# A nanobody against the helices and loops of excisionase

A glutamate on one helix of excisionase, a protein from Pseudomonadota, was the most distinctive residue of this site, drawing charged, aromatic and aliphatic side chains of the starting nanobody around it. All structures and binding outcomes described here came from computational prediction, and none was measured.

Target sequence: MGNASQWVLIKRFAEITGYSENAVRHKVKGGVWVEGRVWRKAPDGRIFVNVAEFERWVESEPHAAAF

Starting nanobody: QVQLVESGGGLVQPGGSLRLSCVASGFSDEGVVYLLYGWFRQAPGKEREGLSRIKLRPGSSTSYSDSVKGRFTISRDNAKNTVYLQMNSLKPEDTAVYYCARREIKADADYPSLYWGQGTQVTVSS

In silico complex, binder last:
Amino acid sequence: MGNASQWVLIKRFAEITGYSENAVRHKVKGGVWVEGRVWRKAPDGRIFVNVAEFERWVESEPHAAAF
Amino acid sequence: QVQLVESGGGLVQPGGSLRLSCVASGFSDEGVVYLLYGWFRQAPGKEREGLSRIKLRPGSSTSYSDSVKGRFTISRDNAKNTVYLQMNSLKPEDTAVYYCARREIKADADYPSLYWGQGTQVTVSS
């Protein structure tokens, strides 16, 4: 697991971003976020989300020439 | 319905200054979990170039391309729903159509949305 500022529990991620915890769980289940990059499950079953990778995912352009 | 409208372009002499405005109307910030505005430009025969970005959620930060760093400043007036690009020390190479863009994701959306303005012409010529 990386440092605490990169990987946070769902509750902390929701506090940072304004998602509800349920909305985060739906994103994890929905497959839009890449497991191991945007989120991962710890051996104890808890789910962590990477804030920087979430922001990178939002900022990625669908296509380079999106005019 | 939503729109971004740029203004403040025009003809200016080399070394001059202009301030561009991007007014966002019709947008609701409720439920927005990521919000970013950017300025881009496109000159005839060239690819569109990203110039500056201001992230408003989460947190706040700005960044600049090397081509404009030190000459251009992005800023925000939340009360007016307006993002500015202050352009100083303008050069003929800055001649282009300048575009504002908004990228967001709402908590209930699967994917981010991207919105563009129609652009404003900036011409730097003696």
């Amino acid at each position: 697991m990386g440092n605490a500022s990169q990987w946070v529990l769902i509750k902390r991620f929701a506090e940072i971003t304004g998602y509800s915890e349920n909305a985060v769980r739906h994103k994890v289940k929905g497959g839009v976020w890449v497991e191991g990059r945007v989120w991962r499950k710890a051996p104890d079953g808890r789910i962590f989300v990477n804030v920087a990778e979430f922001e990178r995912w939002v900022e990625s352009e669908p296509h380079a020439a999106a005019f | 319905q939503v729109q971004l409208v740029e203004s403040g372009g025009g003809l200016v002499q080399p070394g001059g200054s202009l301030r561009l405005s991007c007014v966002a109307s019709g947008f609701s910030d409720e439920g927005v979990v990521y919000l970013l505005y950017g300025w881009f430009r496109q000159a005839p025969g060239k690819e569109r170039e990203g110039l500056s970005r201001i992230k408003l959620r989460p947190g706040s930060s700005t960044s600049y391309s090397d081509s404009v760093k030190g000459r251009f400043t992005i800023s925000r007036d939340n009360a007016k729903n307006t993002v500015y690009l202050q352009m100083n020390s303008l050069k003929p190479e800055d001649t282009a159509v300048y575009y504002c863009a908004r990228r967001e994701i709402k908590a209930d959306a699967d994917y981010p949305s991207l919105y563009w303005g129609q652009g404003t012409q900036v011409t730097v010529s003696s």

Residues are numbered sequentially along each chain, without an antibody numbering scheme. The glutamate, target Glu59, formed a salt bridge with binder Arg53 and a hydrogen bond with binder Tyr34. Nonpolar target residues Phe54, Trp57 and Val58 lay on the same helix. All three binding loops of the nanobody, CDR1 to CDR3, touched the target. Every mutation was made in the binder, and each mutant was compared with the template, the best design up to that point.

## CDR1 at the Gly18 loop, with CDR3 alongside

The first mutant changed Val33 to Phe and Arg103 to Trp. Val33 had rested on target Thr17, Gly18 and Tyr19, while Arg103 had lain against target Val58, Glu59 and Glu61. Grafting these mutations onto the template loosened its predicted grip. No reliable binding arrangement emerged, and neither mutation could be blamed alone.

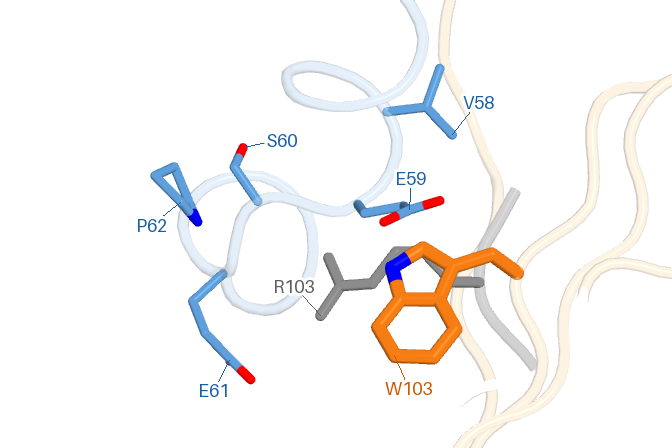
Arg103 to Trp near target Val58, Glu59 and Glu61, with the old side chain gray, the new one orange and target residues blue. The close-ups each come from a single predicted structure, whose polar contacts are dashed; the description keeps to bonds found in a majority of the models.

Val33 to Ala, at the same target loop, was paired with Ile105 to Val, shortening a side chain that had touched target Trp57 and Val58. Predicted binding was judged worse. The mutant could not be placed with confidence, so lost nonpolar contact was only a plausible explanation.

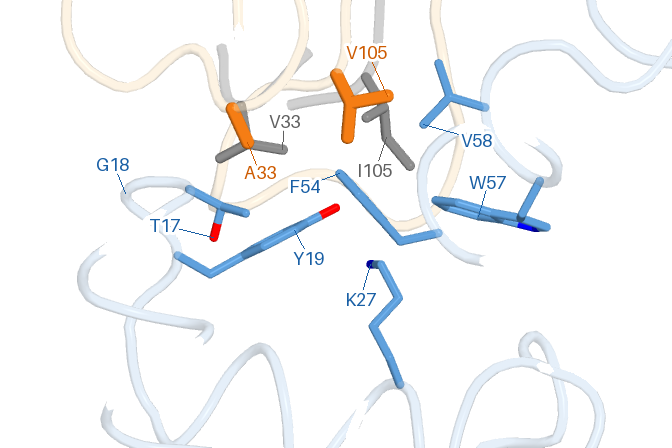
Val33 to Ala and Ile105 to Val, with target Thr17, Gly18, Tyr19, Trp57 and Val58.

Val33 to His, made alone, replaced the valine beside target Gly18 with a polar ring. Given this mutation, binding was expected to diminish. The resulting geometry was uncertain, but a compact nonpolar group probably fitted better so close to the target's backbone.

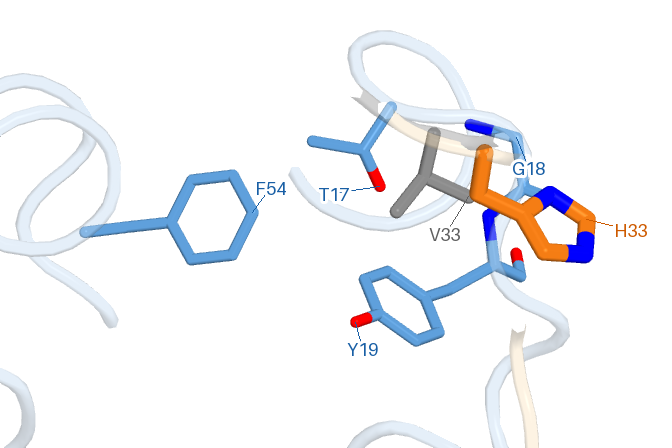
Val33 to His beside target Thr17, Gly18, Tyr19 and Phe54.

Val33 to Phe was then combined with Asp110 to Gln, at a residue whose backbone had hydrogen-bonded to target Lys27. Computed affinity was lower than the template's, and no dependable complex formed. The mutations were not separated, although the result was consistent with a preference for valine at binder position 33.

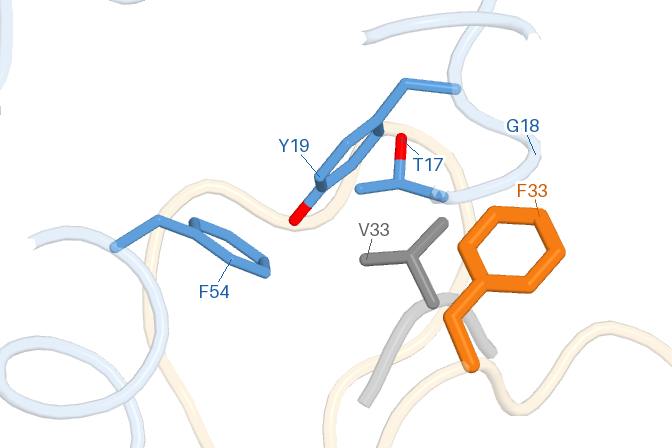
Val33 to Phe beside target Thr17, Gly18, Tyr19 and Phe54.

## CDR3 around the Trp57 helix

The binder was altered by Tyr111 to Ala, removing a ring that had leaned on target Val32. Its modelled grip was thereby loosened. The new contacts could not be trusted, but a methyl group presumably failed to cover the surface that the ring had reached.

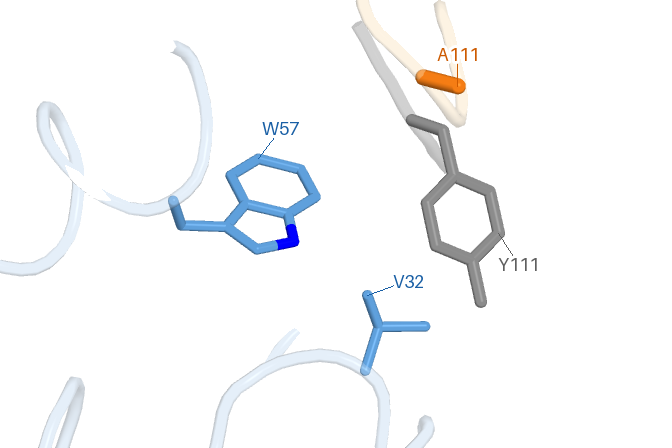
Tyr111 to Ala with target Val32 and Trp57.

Arg103 to Leu replaced a charged side chain that had hydrogen-bonded to the backbone of target Val58 and also touched target Glu59 and Glu61. This mutation improved the predicted grip, and the mutant became the template. Leucine gave up the hydrogen bond but stayed against target Val58 and Glu59 and reached Ala64 and Phe67 in the target's tail. Binder Leu36 now met target Phe67, and the binder's framework residue Phe40 met target Ala66 and Phe67. Burial of this nonpolar tail probably outweighed the losses, which included binder Ile105 leaving target Val58 and binder Pro112 leaving target Trp57.

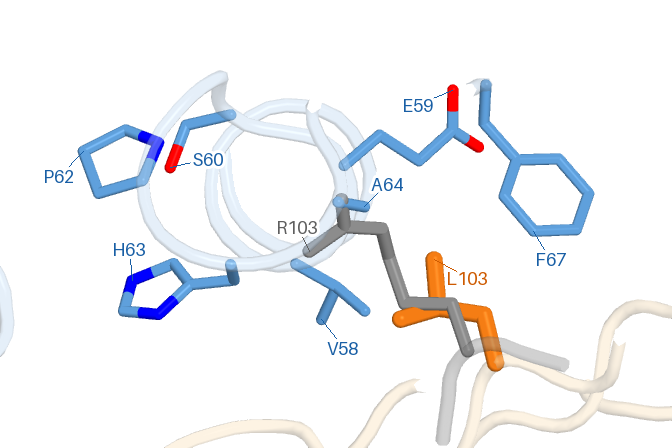
Arg103 to Leu among target Val58, Glu59, Ala64 and Phe67.

Pro112 to Leu changed a residue seated against target Val58 and His63. Predicted binding was judged far worse, and the binder had no convincing placement. Proline restricts the backbone, so it may have held CDR3 in shape as well as fitting a tight space.

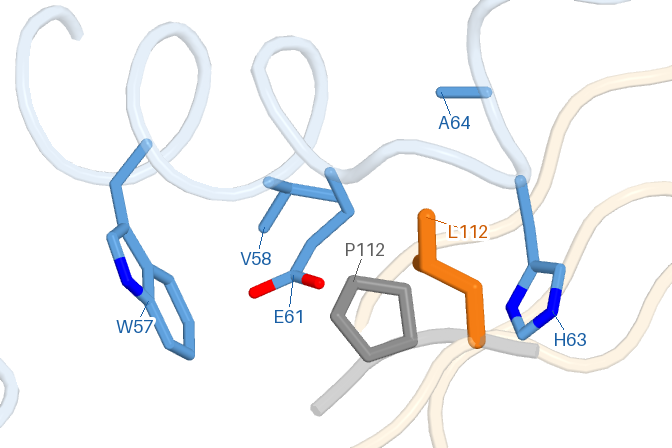
Pro112 to Leu near target Trp57, Val58, Glu61 and His63.

Leu103 to Val shortened the side chain lying between the target's helix and tail, while Ala109 to Gly trimmed a residue whose backbone had bonded to target Lys27. Binding was expected to be greatly diminished. Without a reliable structure, valine's shorter reach and glycine's flexibility both remained possible causes.

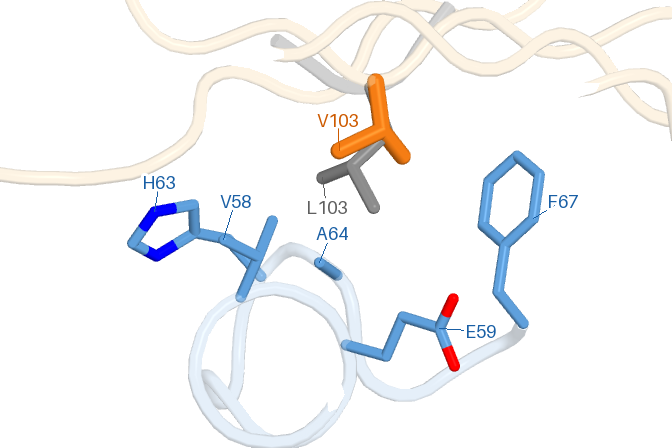
Leu103 to Val with target Val58, Glu59, Ala64 and Phe67.

The next mutant carried Ile105 to Leu and Ala109 to Arg. In the template, Ile105 touched target Trp57, and Ala109 made its backbone bond to target Lys27. Computed affinity was higher, and both mutations were carried forward. Leu105 reached target Phe54 as well as Trp57, and Arg109 kept the backbone bond. Elsewhere, binder Pro58 gained contact with target Thr17, and binder Asp110 with target Val32. Leucine's branching may have suited the aromatic pair, though its contribution was not isolated.

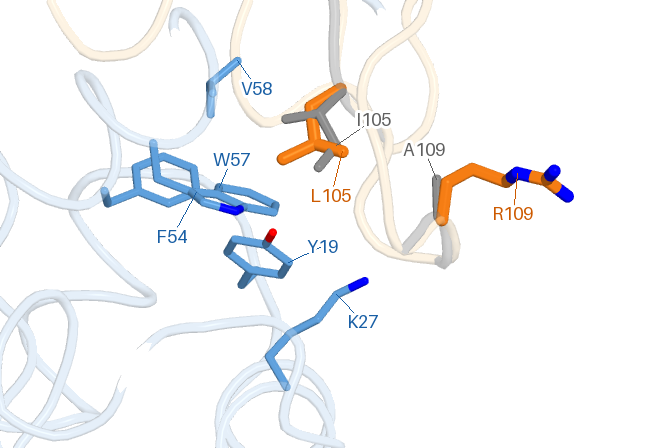
Ile105 to Leu and Ala109 to Arg, with target Lys27, Phe54 and Trp57.

## CDR2 and the helix glutamates

The binder was altered by Pro58 to His and Ala107 to Phe. The proline had nestled against target Ile16, Thr17 and Glu55, and the alanine against target Tyr19. The modelled grip was loosened sharply. His58 hydrogen-bonded to the backbone of target Ile16 but lost target Glu55, while Phe107 found no partner beyond target Tyr19. Either larger ring may have fitted poorly, but the contacts did not explain so large a decline.

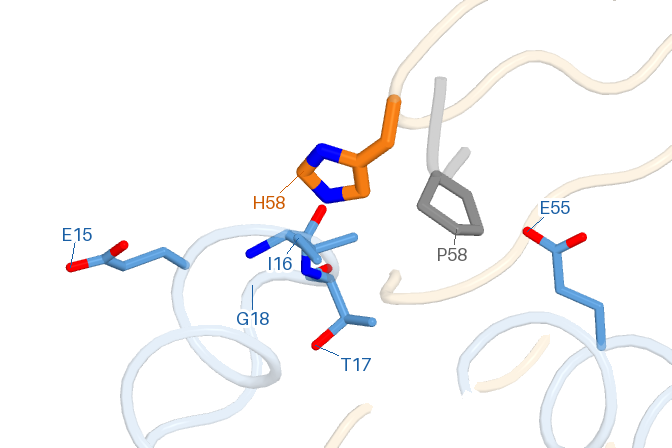
Pro58 to His beside target Ile16, Thr17 and Glu55.

Leu36 to Thr came with Arg53 to Leu. Leu36 had touched target Glu59 and Phe67, and Arg53 had supplied the salt bridge to that glutamate. Grafting the pair onto the template left its predicted grip about the same, and neither was kept. Both new side chains lay against target Phe67, while binder Phe40 lost target Ala66. Binder Lys55 formed a salt bridge with target Glu59, perhaps compensating for the missing arginine.

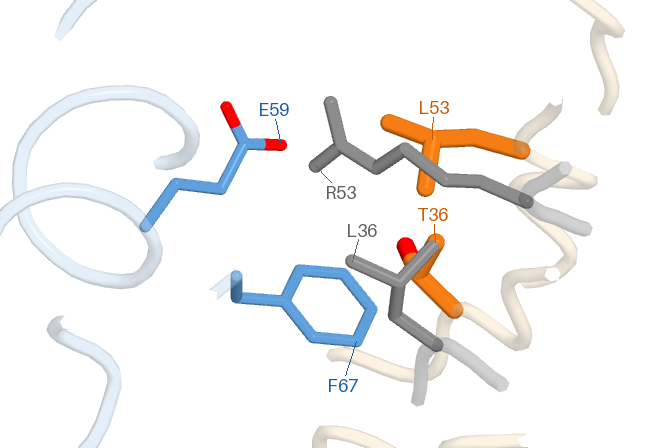
Leu36 to Thr and Arg53 to Leu, with target Glu59 and Phe67.

## The Tyr19 loop and the rim of the site

Ala107 to Glu was combined with Tyr111 to Glu. The alanine had touched only target Tyr19, whereas the tyrosine by now spanned target Val32, Trp57 and His63. Computed affinity was similar, so the template stood. Glu107 added contact with target Ala23 and hydrogen bonds to the backbone and side chain of target Ser20. Glu111 retained only target His63, and binder Leu36 and Leu103 lost their contacts with the Glu59 helix. Gains and losses may have cancelled.

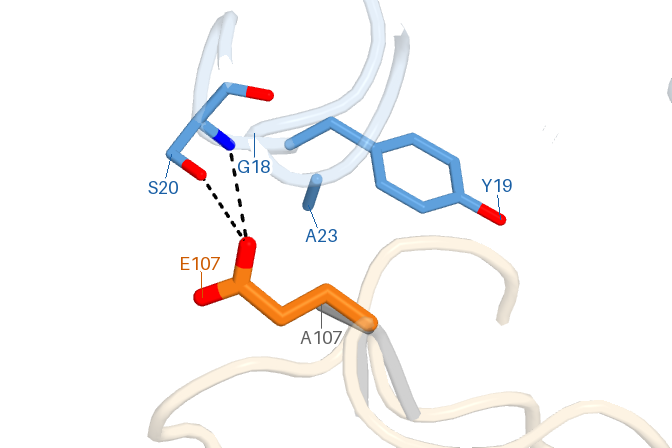
Ala107 to Glu near target Tyr19, Ser20 and Ala23.

Pro58 to Arg and Leu105 to Trp enlarged two binder residues, the first lying on target Ile16, Thr17 and Glu55, the second on target Phe54 and Trp57. The modelled grip was thereby much loosened. Crowding at either position was plausible, but no trustworthy complex was available to show it.

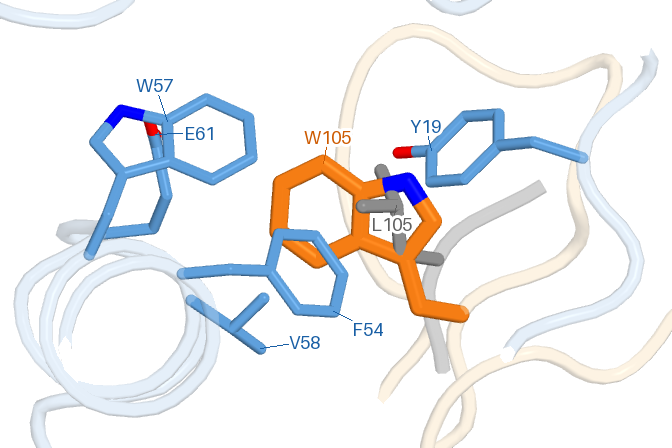
Leu105 to Trp among target Tyr19, Phe54, Trp57 and Val58.

Ala107 to Glu, beside target Tyr19, appeared again with Arg109 to Trp, at the backbone bond to target Lys27. Predicted binding was judged better, and this mutant became the template. Glu107 again hydrogen-bonded to target Ser20 and touched target Ala23, this time with binder Tyr111 in place. A carboxylate is well suited to accepting bonds from a serine hydroxyl and a backbone amide, which may explain the gain. Trp109 showed only the existing backbone bond, but a contribution from it could not be excluded.

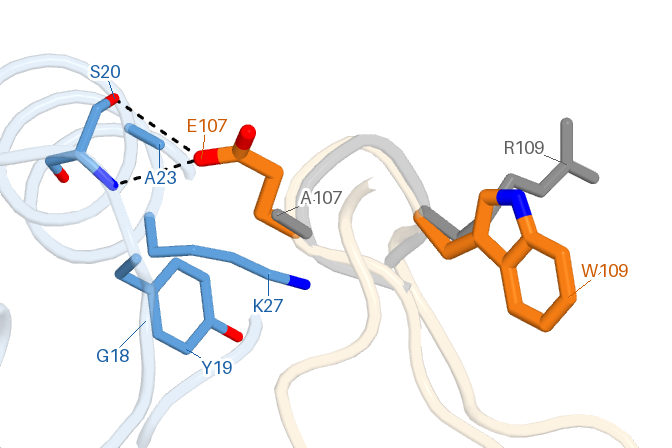
Ala107 to Glu and Arg109 to Trp, with target Tyr19, Ser20, Ala23 and Lys27.

Pro58 to Tyr, made alone, replaced the small ring resting on target Ile16, Thr17 and Glu55. Given this mutation, weaker binding was expected. Tyrosine kept target Ile16 and Thr17 but lost Glu55, and binder Lys55 also ceased to pack against that glutamate. As with the histidine and arginine mutants, proline's compactness or rigidity may have been missed.

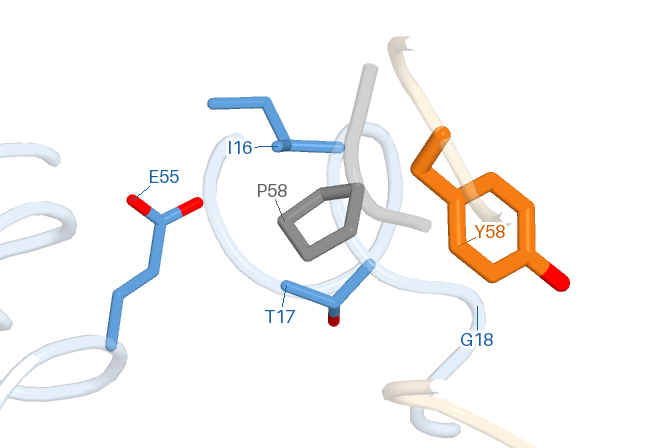
Pro58 to Tyr beside target Ile16, Thr17 and Glu55.

Glu107 to Lys reversed the charge facing target Ser20, and Leu114 to Trp enlarged a residue lying on target His63 and Phe67. Computed affinity was far lower. Lys107 kept only target Tyr19, and Trp114 merely grazed target His63 and Ala64. Binder Tyr111 and Pro112 gained target Trp57, but binder Tyr34, Leu36 and Phe40 lost target Phe54, Phe67 and Ala66, respectively. The missing serine bonds, a disturbed tail or both could have been responsible.

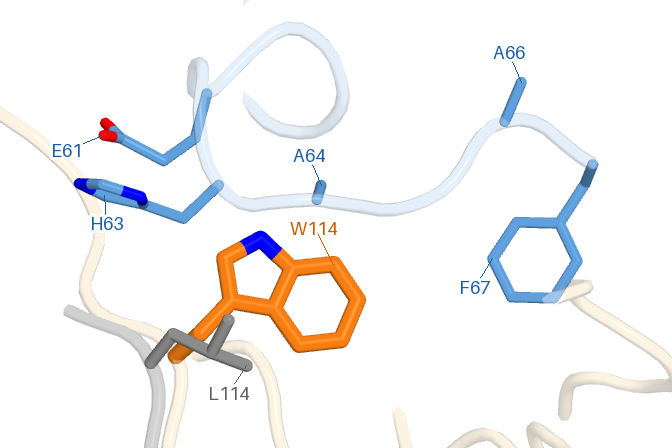
Leu114 to Trp near target His63, Ala64, Ala66 and Phe67.

## The whole interface

The best design carried Arg103 to Leu, Ile105 to Leu, Ala107 to Glu and Ala109 to Trp, all in CDR3. Its predicted binding was far better than the starting nanobody's, and its interface was modelled with confidence.

Final nanobody: QVQLVESGGGLVQPGGSLRLSCVASGFSDEGVVYLLYGWFRQAPGKEREGLSRIKLRPGSSTSYSDSVKGRFTISRDNAKNTVYLQMNSLKPEDTAVYYCARLELKEDWDYPSLYWGQGTQVTVSS

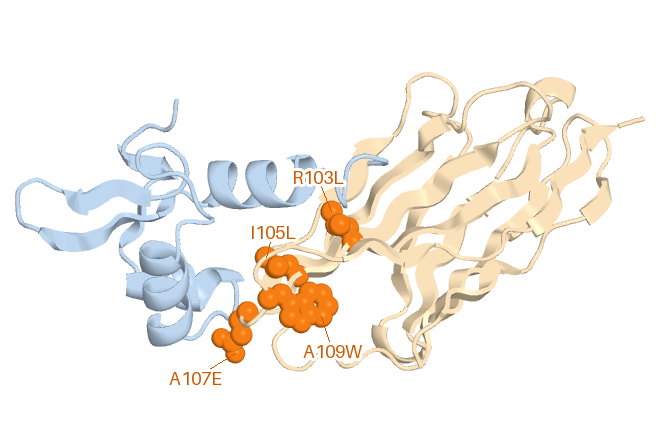
The final complex, with the target pale blue, the binder pale orange and side chains that differ from the start as orange spheres.

The predictions favored a binder that covered the target's helix and tail with medium-sized nonpolar side chains. Binder Leu103, the only mutation shown to help on its own, linked target Val58 to Phe67, with binder Leu36, Phe40 and Leu114 also gathered around that ring. Binder Leu105 covered target Phe54 and Trp57.

Polar partners completed the favored interface: binder Glu107 at target Ser20, binder Tyr34 at target Glu59, and positive side chains facing target Glu55 and Glu59, although binder Arg53 was replaceable in one double mutant. Binder positions 109 and 110 held target Lys27 through their backbones, and position 109 accommodated alanine, arginine or tryptophan.

The predictions also favored keeping binder Val33, Pro58 and Pro112, and more than an alanine at position 111. Tryptophan at binder position 103, 105 or 114, valine at 103 or 105, phenylalanine or lysine at 107, and glycine at 109 appeared best avoided, with the caution that each was seen only alongside another mutation.